# Fitting an antibody to an LprI-like protein

The starting design is an antibody Fv that lies across the helices and N-terminal tail of its target, a Geminocystis protein containing a lysozyme inhibitor LprI-like N-terminal domain.

Target: MKMKESEAIEILNNRLKEVINKINLSLDLEGQNLLKKSQLTWIDYAQAKCELMADKFRGGTHQGLAYGYCFIEEQVNRIKELIAIENDHNNL

Starting design: VH: QVQLVQSGAEVKKPGSSVKVSCKASGGTFGNKYLGWVRQAPGQGLEWMGVILPVVGLADYPQRFQGRVTITADESTATAYMELRSLRSDDTAVYYCARIEFSTSSGFYLPYWGQGTLVTVSS VL: DIQMTQSPSSLSASVGDRVTITCRASDMVDRYLNWYQHKPGEAPKLLIYSASKLHTGVPSRFSGSGSGTDFTLTINNLQPEDFATYYCQQINDFPFSFGGGTKVEIK

The predicted pose of the binder on its target:
Amino acid sequence: MKMKESEAIEILNNRLKEVINKINLSLDLEGQNLLKKSQLTWIDYAQAKCELMADKFRGGTHQGLAYGYCFIEEQVNRIKELIAIENDHNNL
Amino acid sequence: QVQLVQSGAEVKKPGSSVKVSCKASGGTFGNKYLGWVRQAPGQGLEWMGVILPVVGLADYPQRFQGRVTITADESTATAYMELRSLRSDDTAVYYCARIEFSTSSGFYLPYWGQGTLVTVSS
Amino acid sequence: DIQMTQSPSSLSASVGDRVTITCRASDMVDRYLNWYQHKPGEAPKLLIYSASKLHTGVPSRFSGSGSGTDFTLTINNLQPEDFATYYCQQINDFPFSFGGGTKVEIK
């Protein structure tokens, strides 16, 4: 289970990169900088949130599982948010 | 409310394969783990494996490695469990179950499908 | 893999009795243990999670205790609907193994 979560996170990271690249094609330089800032702050937020959610299991086998479960959910939600931004911007 | 509805009973010959479906409704599908459990007549519950549908990643106990494949289709909110090279001792009721997570309690299985009887007879 | 040993494998009891079922893990599972009720023709029903937490809608006559390797399910004031098979399941480590079950039968 733990090893599968790491693999899932990597797959979702690649999907995030793909969506971000696609949005960047429709943005000017200022928009691209705003998207970059948004993504960096989202990453920091997601990591901090999931560390907090996993802290109940500190030192146990479930600390890593809880973190991974939380982060996968954050990635899925973020991909949905970015796709909505892409669709609205491109009128899709 | 979460519901899991499984495909109907099947009768199979030894050496063949079976594919049981589990359609989810109510709640999210893709980022929730879905497990498969079986019970042979007169036996206890047996864990068969799990899938995370959003990325299509599954994991199996060693004894089922190579014989079982668990898959999912997000567009239909349906998971599948295929068991190959069937033997008579694979006769069982097969359940799907949704795995929930609590930050205070960990993982647990509150939602189950109704079960699918698979009979393997020569 | 973590093995779960349940005892007894079966027991006979009367309505109103207090029954006790035990579950022992072959390795530490902390509090990551669930209890299920299973009746013929029905899906398993979650009773207890995290060793002692009562699932929504489960009567308070059910209780769970233990941590580490030794766990207990207790049914107070046994009712007619409680005659069933009960399973523990560890969720500390994959595979999420079940105990062998305890059949509670009418005396």
């Amino acid at each position: 289970m733990k090893m599968k979560e790491s693999e899932a996170i990597e797959i979702l990271n690649n999907r995030l990169k793909e969506v971000i690249n696609k949005i960047n094609l429709s943005l000017d330089l200022e928009g691209q900088n705003l998207l970059k800032k948004s993504q960096l702050t989202w990453i920091d937020y997601a990591q901090a949130k999931c560390e907090l959610m996993a802290d109940k299991f500190r030192g146990g086998t479930h600390q890593g599982l809880a973190y991974g479960y939380c982060f996968i959910e954050e990635q899925v939600n973020r991909i949905k948010e970015l796709i909505a931004i892409e669709n609205d911007h491109n009128n899709l | 409310q979460v519901q899991l509805v499984q495909s109907g009973a099947e009768v199979k010959k030894p050496g063949s394969s079976v594919k049981v479906s589990c359609k989810a409704s109510g709640g999210t599908f893709g980022n929730k783990y879905l497990g498969w459990v079986r019970q042979a007549p007169g036996q206890g519950l047996e864990w068969m494996g799990v899938i995370l549908p959003v990325v299509g990643l599954a994991d199996y106990p060693q004894r089922f490695q190579g014989r079982v494949t668990i898959t999912a289709d997000e567009s239909t909110a349906t998971a599948y469990m295929e068991l190959r090279s069937l033997r008579s001792d694979d006769t069982a009721v097969y359940y799907c179950a949704r795995i929930e997570f609590s930050t205070s309690s960990g993982f647990y299985l509150p939602y189950w499908g109704q079960g699918t009887l698979v009979t393997v007879s020569s | 893999d973590i093995q779960m040993t349940q005892s007894p494998s079966s027991l006979s009891a009367s309505v109103g009795d207090r029954v006790t079922i035990t579950c022992r893990a072959s390795d530490m599972v902390d509090r990551y243990l669930n209890w299920y009720q299973h009746k013929p023709g029905e899906a398993p029903k979650l009773l207890i999670y995290s060793a002692s937490k009562l699932h929504t809608g489960v009567p308070s006559r059910f209780s769970g205790s233990g941590s580490g390797t030794d766990f207990t399910l207790t049914i107070n004031n046994l009712q007619p609907e409680d005659f069933a098979t009960y399973y523990c399941q560890q969720i500390n480590d994959f595979p999420f193994s079940f105990g062998g079950g305890t059949k509670v039968e009418i005396k």

All structures and binding changes here come from a model's predictions, with nothing measured. Numbering runs sequentially along each chain, without an antibody scheme.

In CDR-H2, heavy V55 and L57 cover the target helix bearing A8 and I11. In CDR-H3, heavy F101 and F107 meet target Y69 and its neighbours, while the light chain hydrogen-bonds to target T61 and H62. Each design alters the parent, the best design so far.

## Design 1

What does heavy L57Q, in CDR-H2, do?

Result: Predicted affinity is about the same, and the parent stays. Leucine rests against target E7, A8 and I11; glutamine gives these up for a hydrogen bond to target K4. The polar contact may offset the lost nonpolar cover.

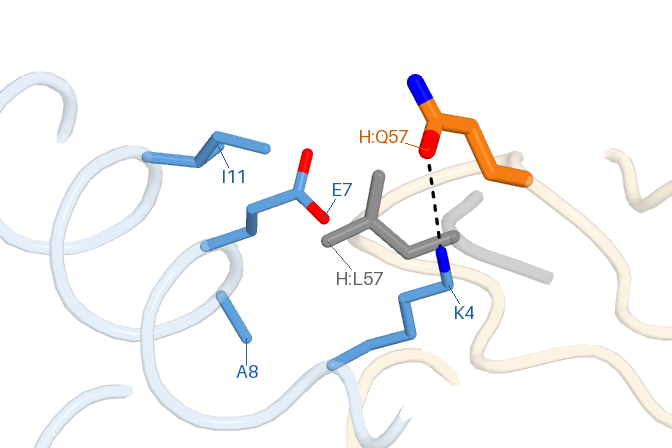
Heavy L57Q beside target K4, E7, A8 and I11, with the old side chain gray, the new one orange and target residues blue. The close-ups each come from a single predicted structure, whose polar contacts are dashed; the text follows the consensus of the predictions, so the two can differ.

## Design 2

How do heavy L52V and V55I, both in CDR-H2, fare?

Result: The pair gives a predicted loss and is dropped. Shortened heavy 52 leaves target I72 for M3, while enlarged heavy 55 keeps target A8 and L12 but loses I11. Both remain hydrophobic, suggesting that shape matters here, though either could be responsible.

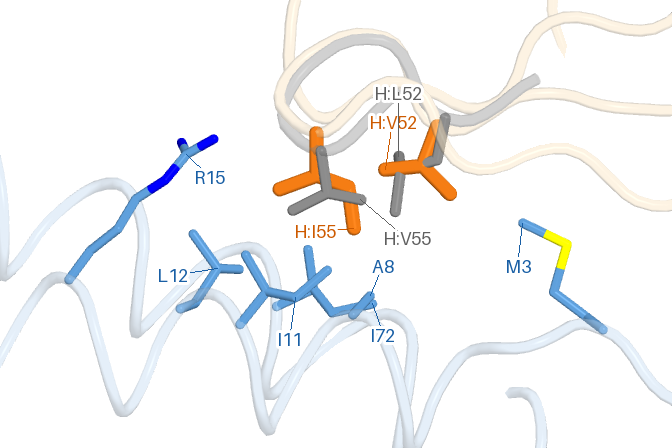
Heavy L52V and V55I with target M3, A8, I11, L12 and I72.

## Design 3

What follows from heavy L57I with heavy T103S, in CDR-H3?

Result: Predicted affinity is higher, making this the parent. Isoleucine keeps target E7, A8 and I11 and adds K4. Serine still touches target M53, which heavy F101 now reaches too, and the heavy N31 backbone bonds to target Y69. Closer packing may help, but neither change can be credited alone.

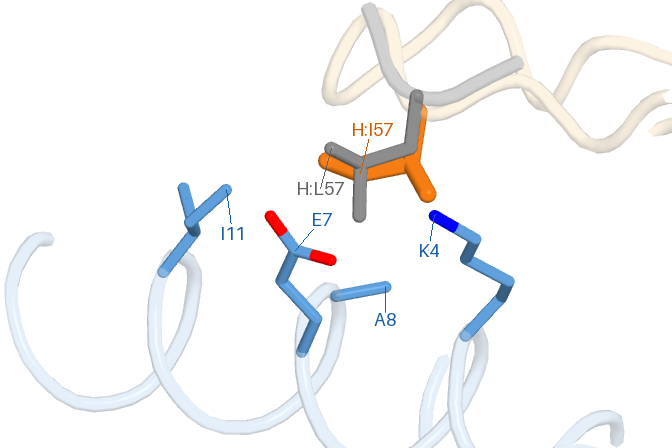
Heavy L57I against target K4, E7, A8 and I11.

## Design 4

What is the effect of heavy K32P, in CDR-H1?

Result: It is predicted to destabilize the complex and is set aside. Both lysine and proline only graze target Y69. However, heavy N31 loses its backbone bond to that tyrosine, and heavy L52 leaves target I72. Proline restricts the backbone and may hold this version of the loop unfavorably.

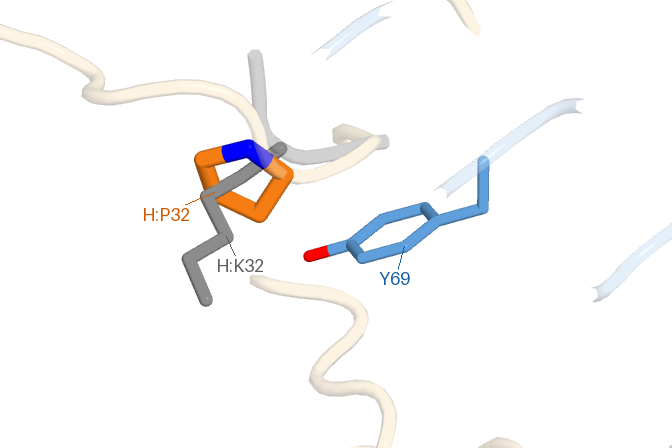
Heavy K32P near target Y69.

## Design 5

What if heavy K32P comes with light I91L, in CDR-L3?

Result: Predicted affinity is lower than the parent's, so neither is kept. Light 91 retains its backbone bond to target H62. Proline now lies against target Y69, but heavy N31 again loses its bond there. Proline alone already gave a predicted loss, leaving leucine's contribution unclear.

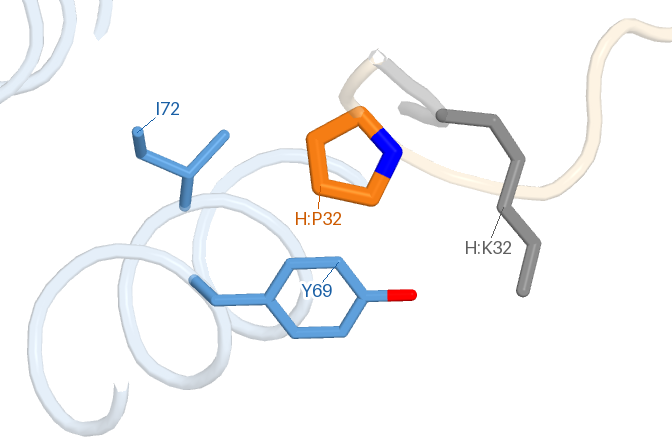
Heavy K32P with target Y69 and I72.

## Design 6

How does light I91V fare by itself?

Result: A large predicted loss rules it out. The backbone bond from light 91 to target H62 disappears, and heavy F101 and S103 both leave target M53. Valine has the same backbone atoms, so the larger isoleucine or leucine probably helps position the loop for that bond.

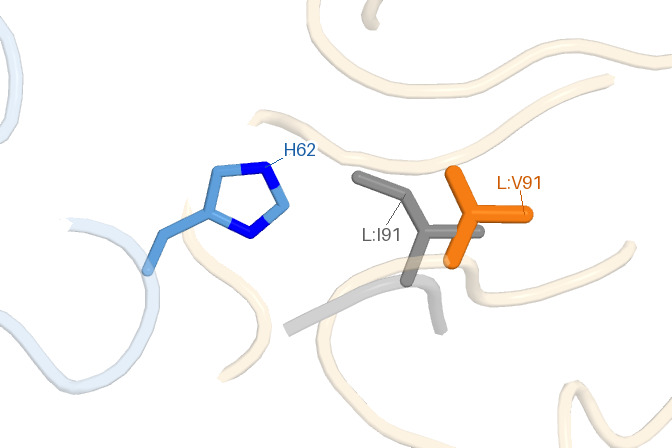
Light I91V beside target H62.

## Design 7

What does light F96M, in CDR-L3, do?

Result: Predicted affinity falls, and the parent stands. Phenylalanine meets target L65 in the parent, whereas methionine finds no lasting contact. A broad, rigid ring seems to cover this leucine better than a flexible chain.

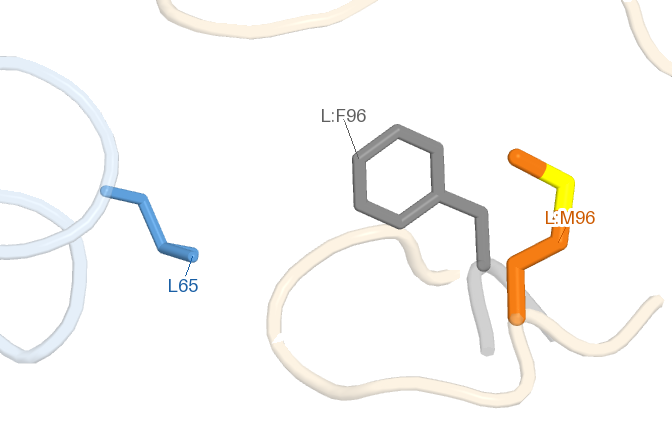
Light F96M near target L65.

## Design 8

What happens with heavy V54F, in CDR-H2, and light F94W, in CDR-L3?

Result: Predicted affinity holds roughly level, and neither is adopted. Heavy 54 extends from target V76 to L12, I79 and K80, and forms a backbone bond to R15. Light 94 leaves target L65 and merely brushes M1. A benefit at one site may cancel a cost at the other.

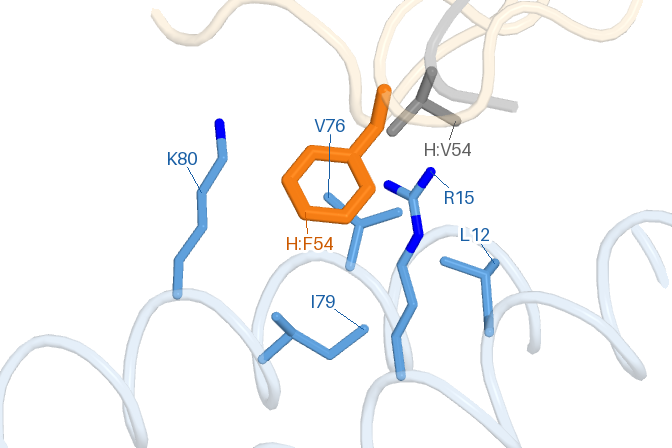
Heavy V54F among target L12, R15, V76, I79 and K80.

## Design 9

How does heavy F107M, in CDR-H3, compare?

Result: There is no clear predicted gain or loss, so the parent remains. Methionine loses the ring's contact with target H62 but keeps L65 and Y69. Hydrophobic bulk appears sufficient here.

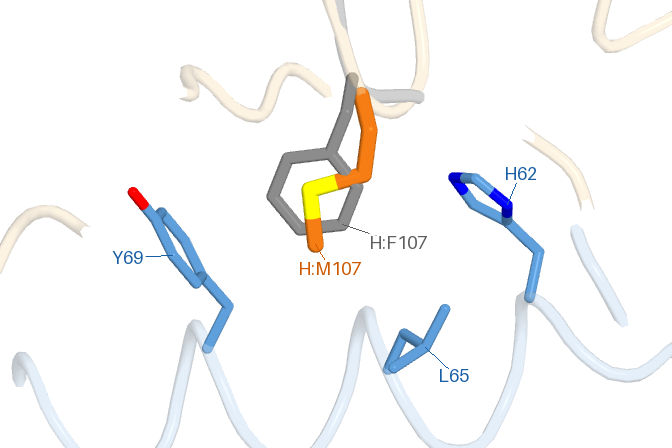
Heavy F107M with target H62, L65 and Y69.

## Design 10

And heavy F101M, in the same loop?

Result: This change is predicted to destabilize the complex and is discarded. Methionine keeps target F57, A66 and Y69 but loses M53. Heavy 101 also loses that contact in design 9 without penalty, so a likelier explanation is that a ring fits better among the target's aromatic side chains.

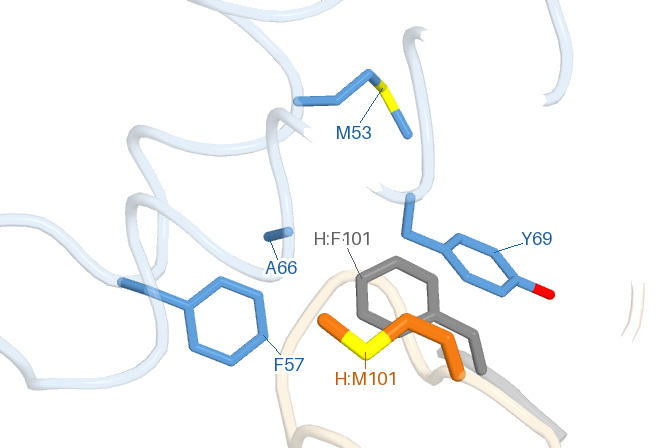
Heavy F101M among target M53, F57, A66 and Y69.

## Design 11

What comes of heavy V54A?

Result: The outcome is a predicted loss, and valine stays. Valine sits against target V76, while alanine scarcely reaches it or R15. Taken with design 8, this suggests the site needs some hydrophobic bulk and has room for more.

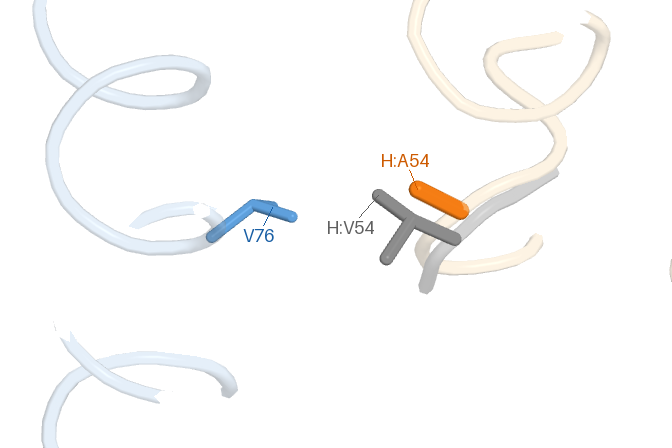
Heavy V54A near target V76.

## Design 12

What does light F94M do?

Result: Predicted affinity is lower, leaving the parent in place. Methionine trades target L65 for M1 in the tail, apparently a poor substitute for the ring's contact with the helix.

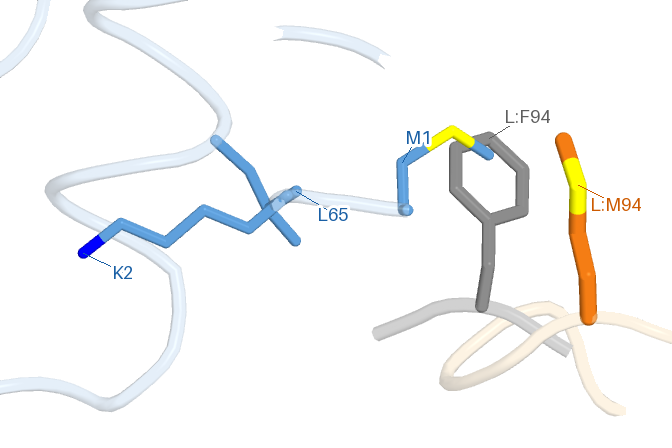
Light F94M with target M1, K2 and L65.

## Design 13

How do heavy N31T, I57L and I99L, one in each heavy CDR, fare together?

Result: They bring a predicted gain and form the new parent. Threonine replaces asparagine's backbone bond to target Y69 with packing against E73 and V76, which suits its methyl group. The restored heavy L57 touches the same residues as isoleucine, and heavy L99 just reaches target M3. Heavy K32 now bonds to target Y69, and heavy Y33 switches its bond from target E5 to the M3 backbone. The changes' separate shares are unknown.

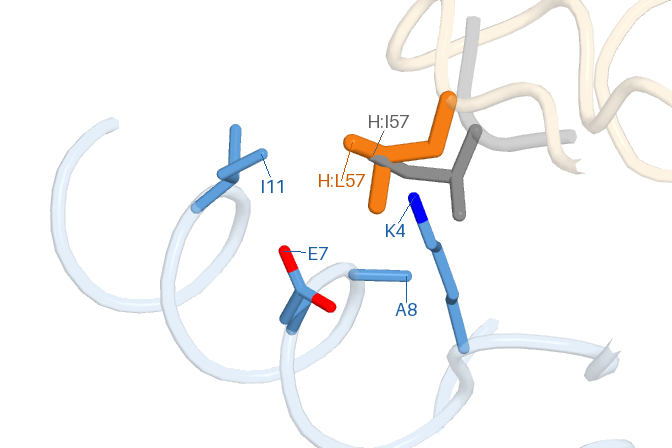
Heavy I57L against target K4, E7, A8 and I11.

## Design 14

What does heavy K32P do in this parent?

Result: It is predicted to stabilize the complex and is carried forward. Lysine's hydrogen bond to target Y69 goes, and proline makes only glancing contact. But the heavy T31 backbone now bonds to that tyrosine, and heavy F107 gains target H62. In designs 4 and 5, proline cost heavy N31 this same bond, so its effect seems to depend on its surroundings, plausibly the adjacent threonine.

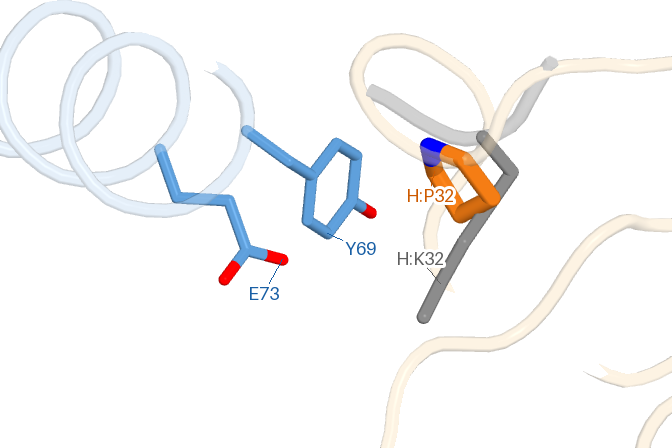
Heavy K32P near target Y69 and E73.

## Design 15

What follows from heavy L57D, heavy S105Y and light F94I?

Result: Predicted affinity is far lower, and all three are rejected. Aspartate touches target K4 but abandons A8 and I11, bringing negative charge close to E7. Light 94, which in this parent covers target M1, K2 and M3, loses steady contact, and heavy W47 and V50 also lose target M1. Heavy 105, in CDR-H3, only skims target F57 before and after. Repulsion and a loosened tail are both plausible causes.

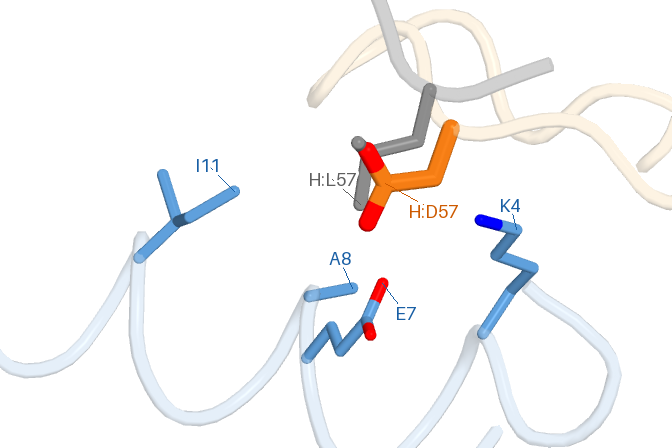
Heavy L57D beside target K4, E7, A8 and I11.

## What the target wants

Design 14 is the best overall, with a confidently modelled interface and a large predicted gain over the start. It carries heavy N31T, K32P, I99L and T103S.

Final design: VH: QVQLVQSGAEVKKPGSSVKVSCKASGGTFGTPYLGWVRQAPGQGLEWMGVILPVVGLADYPQRFQGRVTITADESTATAYMELRSLRSDDTAVYYCARLEFSSSSGFYLPYWGQGTLVTVSS VL: DIQMTQSPSSLSASVGDRVTITCRASDMVDRYLNWYQHKPGEAPKLLIYSASKLHTGVPSRFSGSGSGTDFTLTINNLQPEDFATYYCQQINDFPFSFGGGTKVEIK

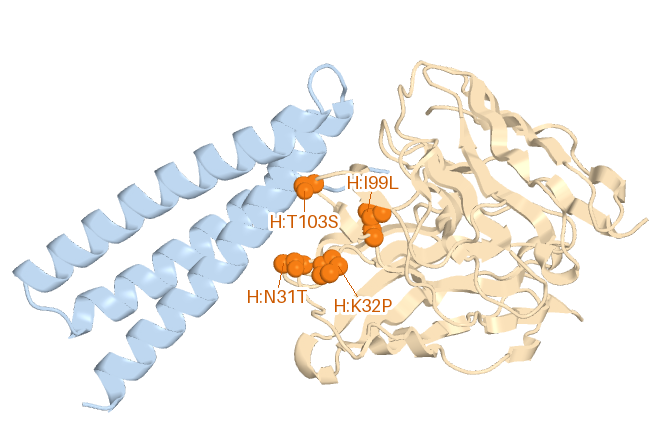
The final complex, with the target pale blue, the binder pale orange and side chains that differ from the start as orange spheres.

The predictions favor hydrophobic cover of the target's helices. Heavy 101 prefers phenylalanine among target F57, A66 and Y69, while heavy 107 accepts methionine. Light 94 and 96 do best as phenylalanines, finally covering the target's tail and L65 respectively. In CDR-H2, the favored set is heavy L52 at target I72, at least valine's bulk at heavy 54 against target V76, and heavy V55 with leucine or isoleucine at 57 over target A8 and I11.

They also favor backbone hydrogen bonds from light I91 to target H62 and from heavy T31 to target Y69, with heavy P32 helping only in the background containing heavy T31. They argue against shrinking light 91 or heavy 54, replacing the rings at heavy 101, light 94 or light 96 with methionine and, less certainly, placing negative charge beside target E7.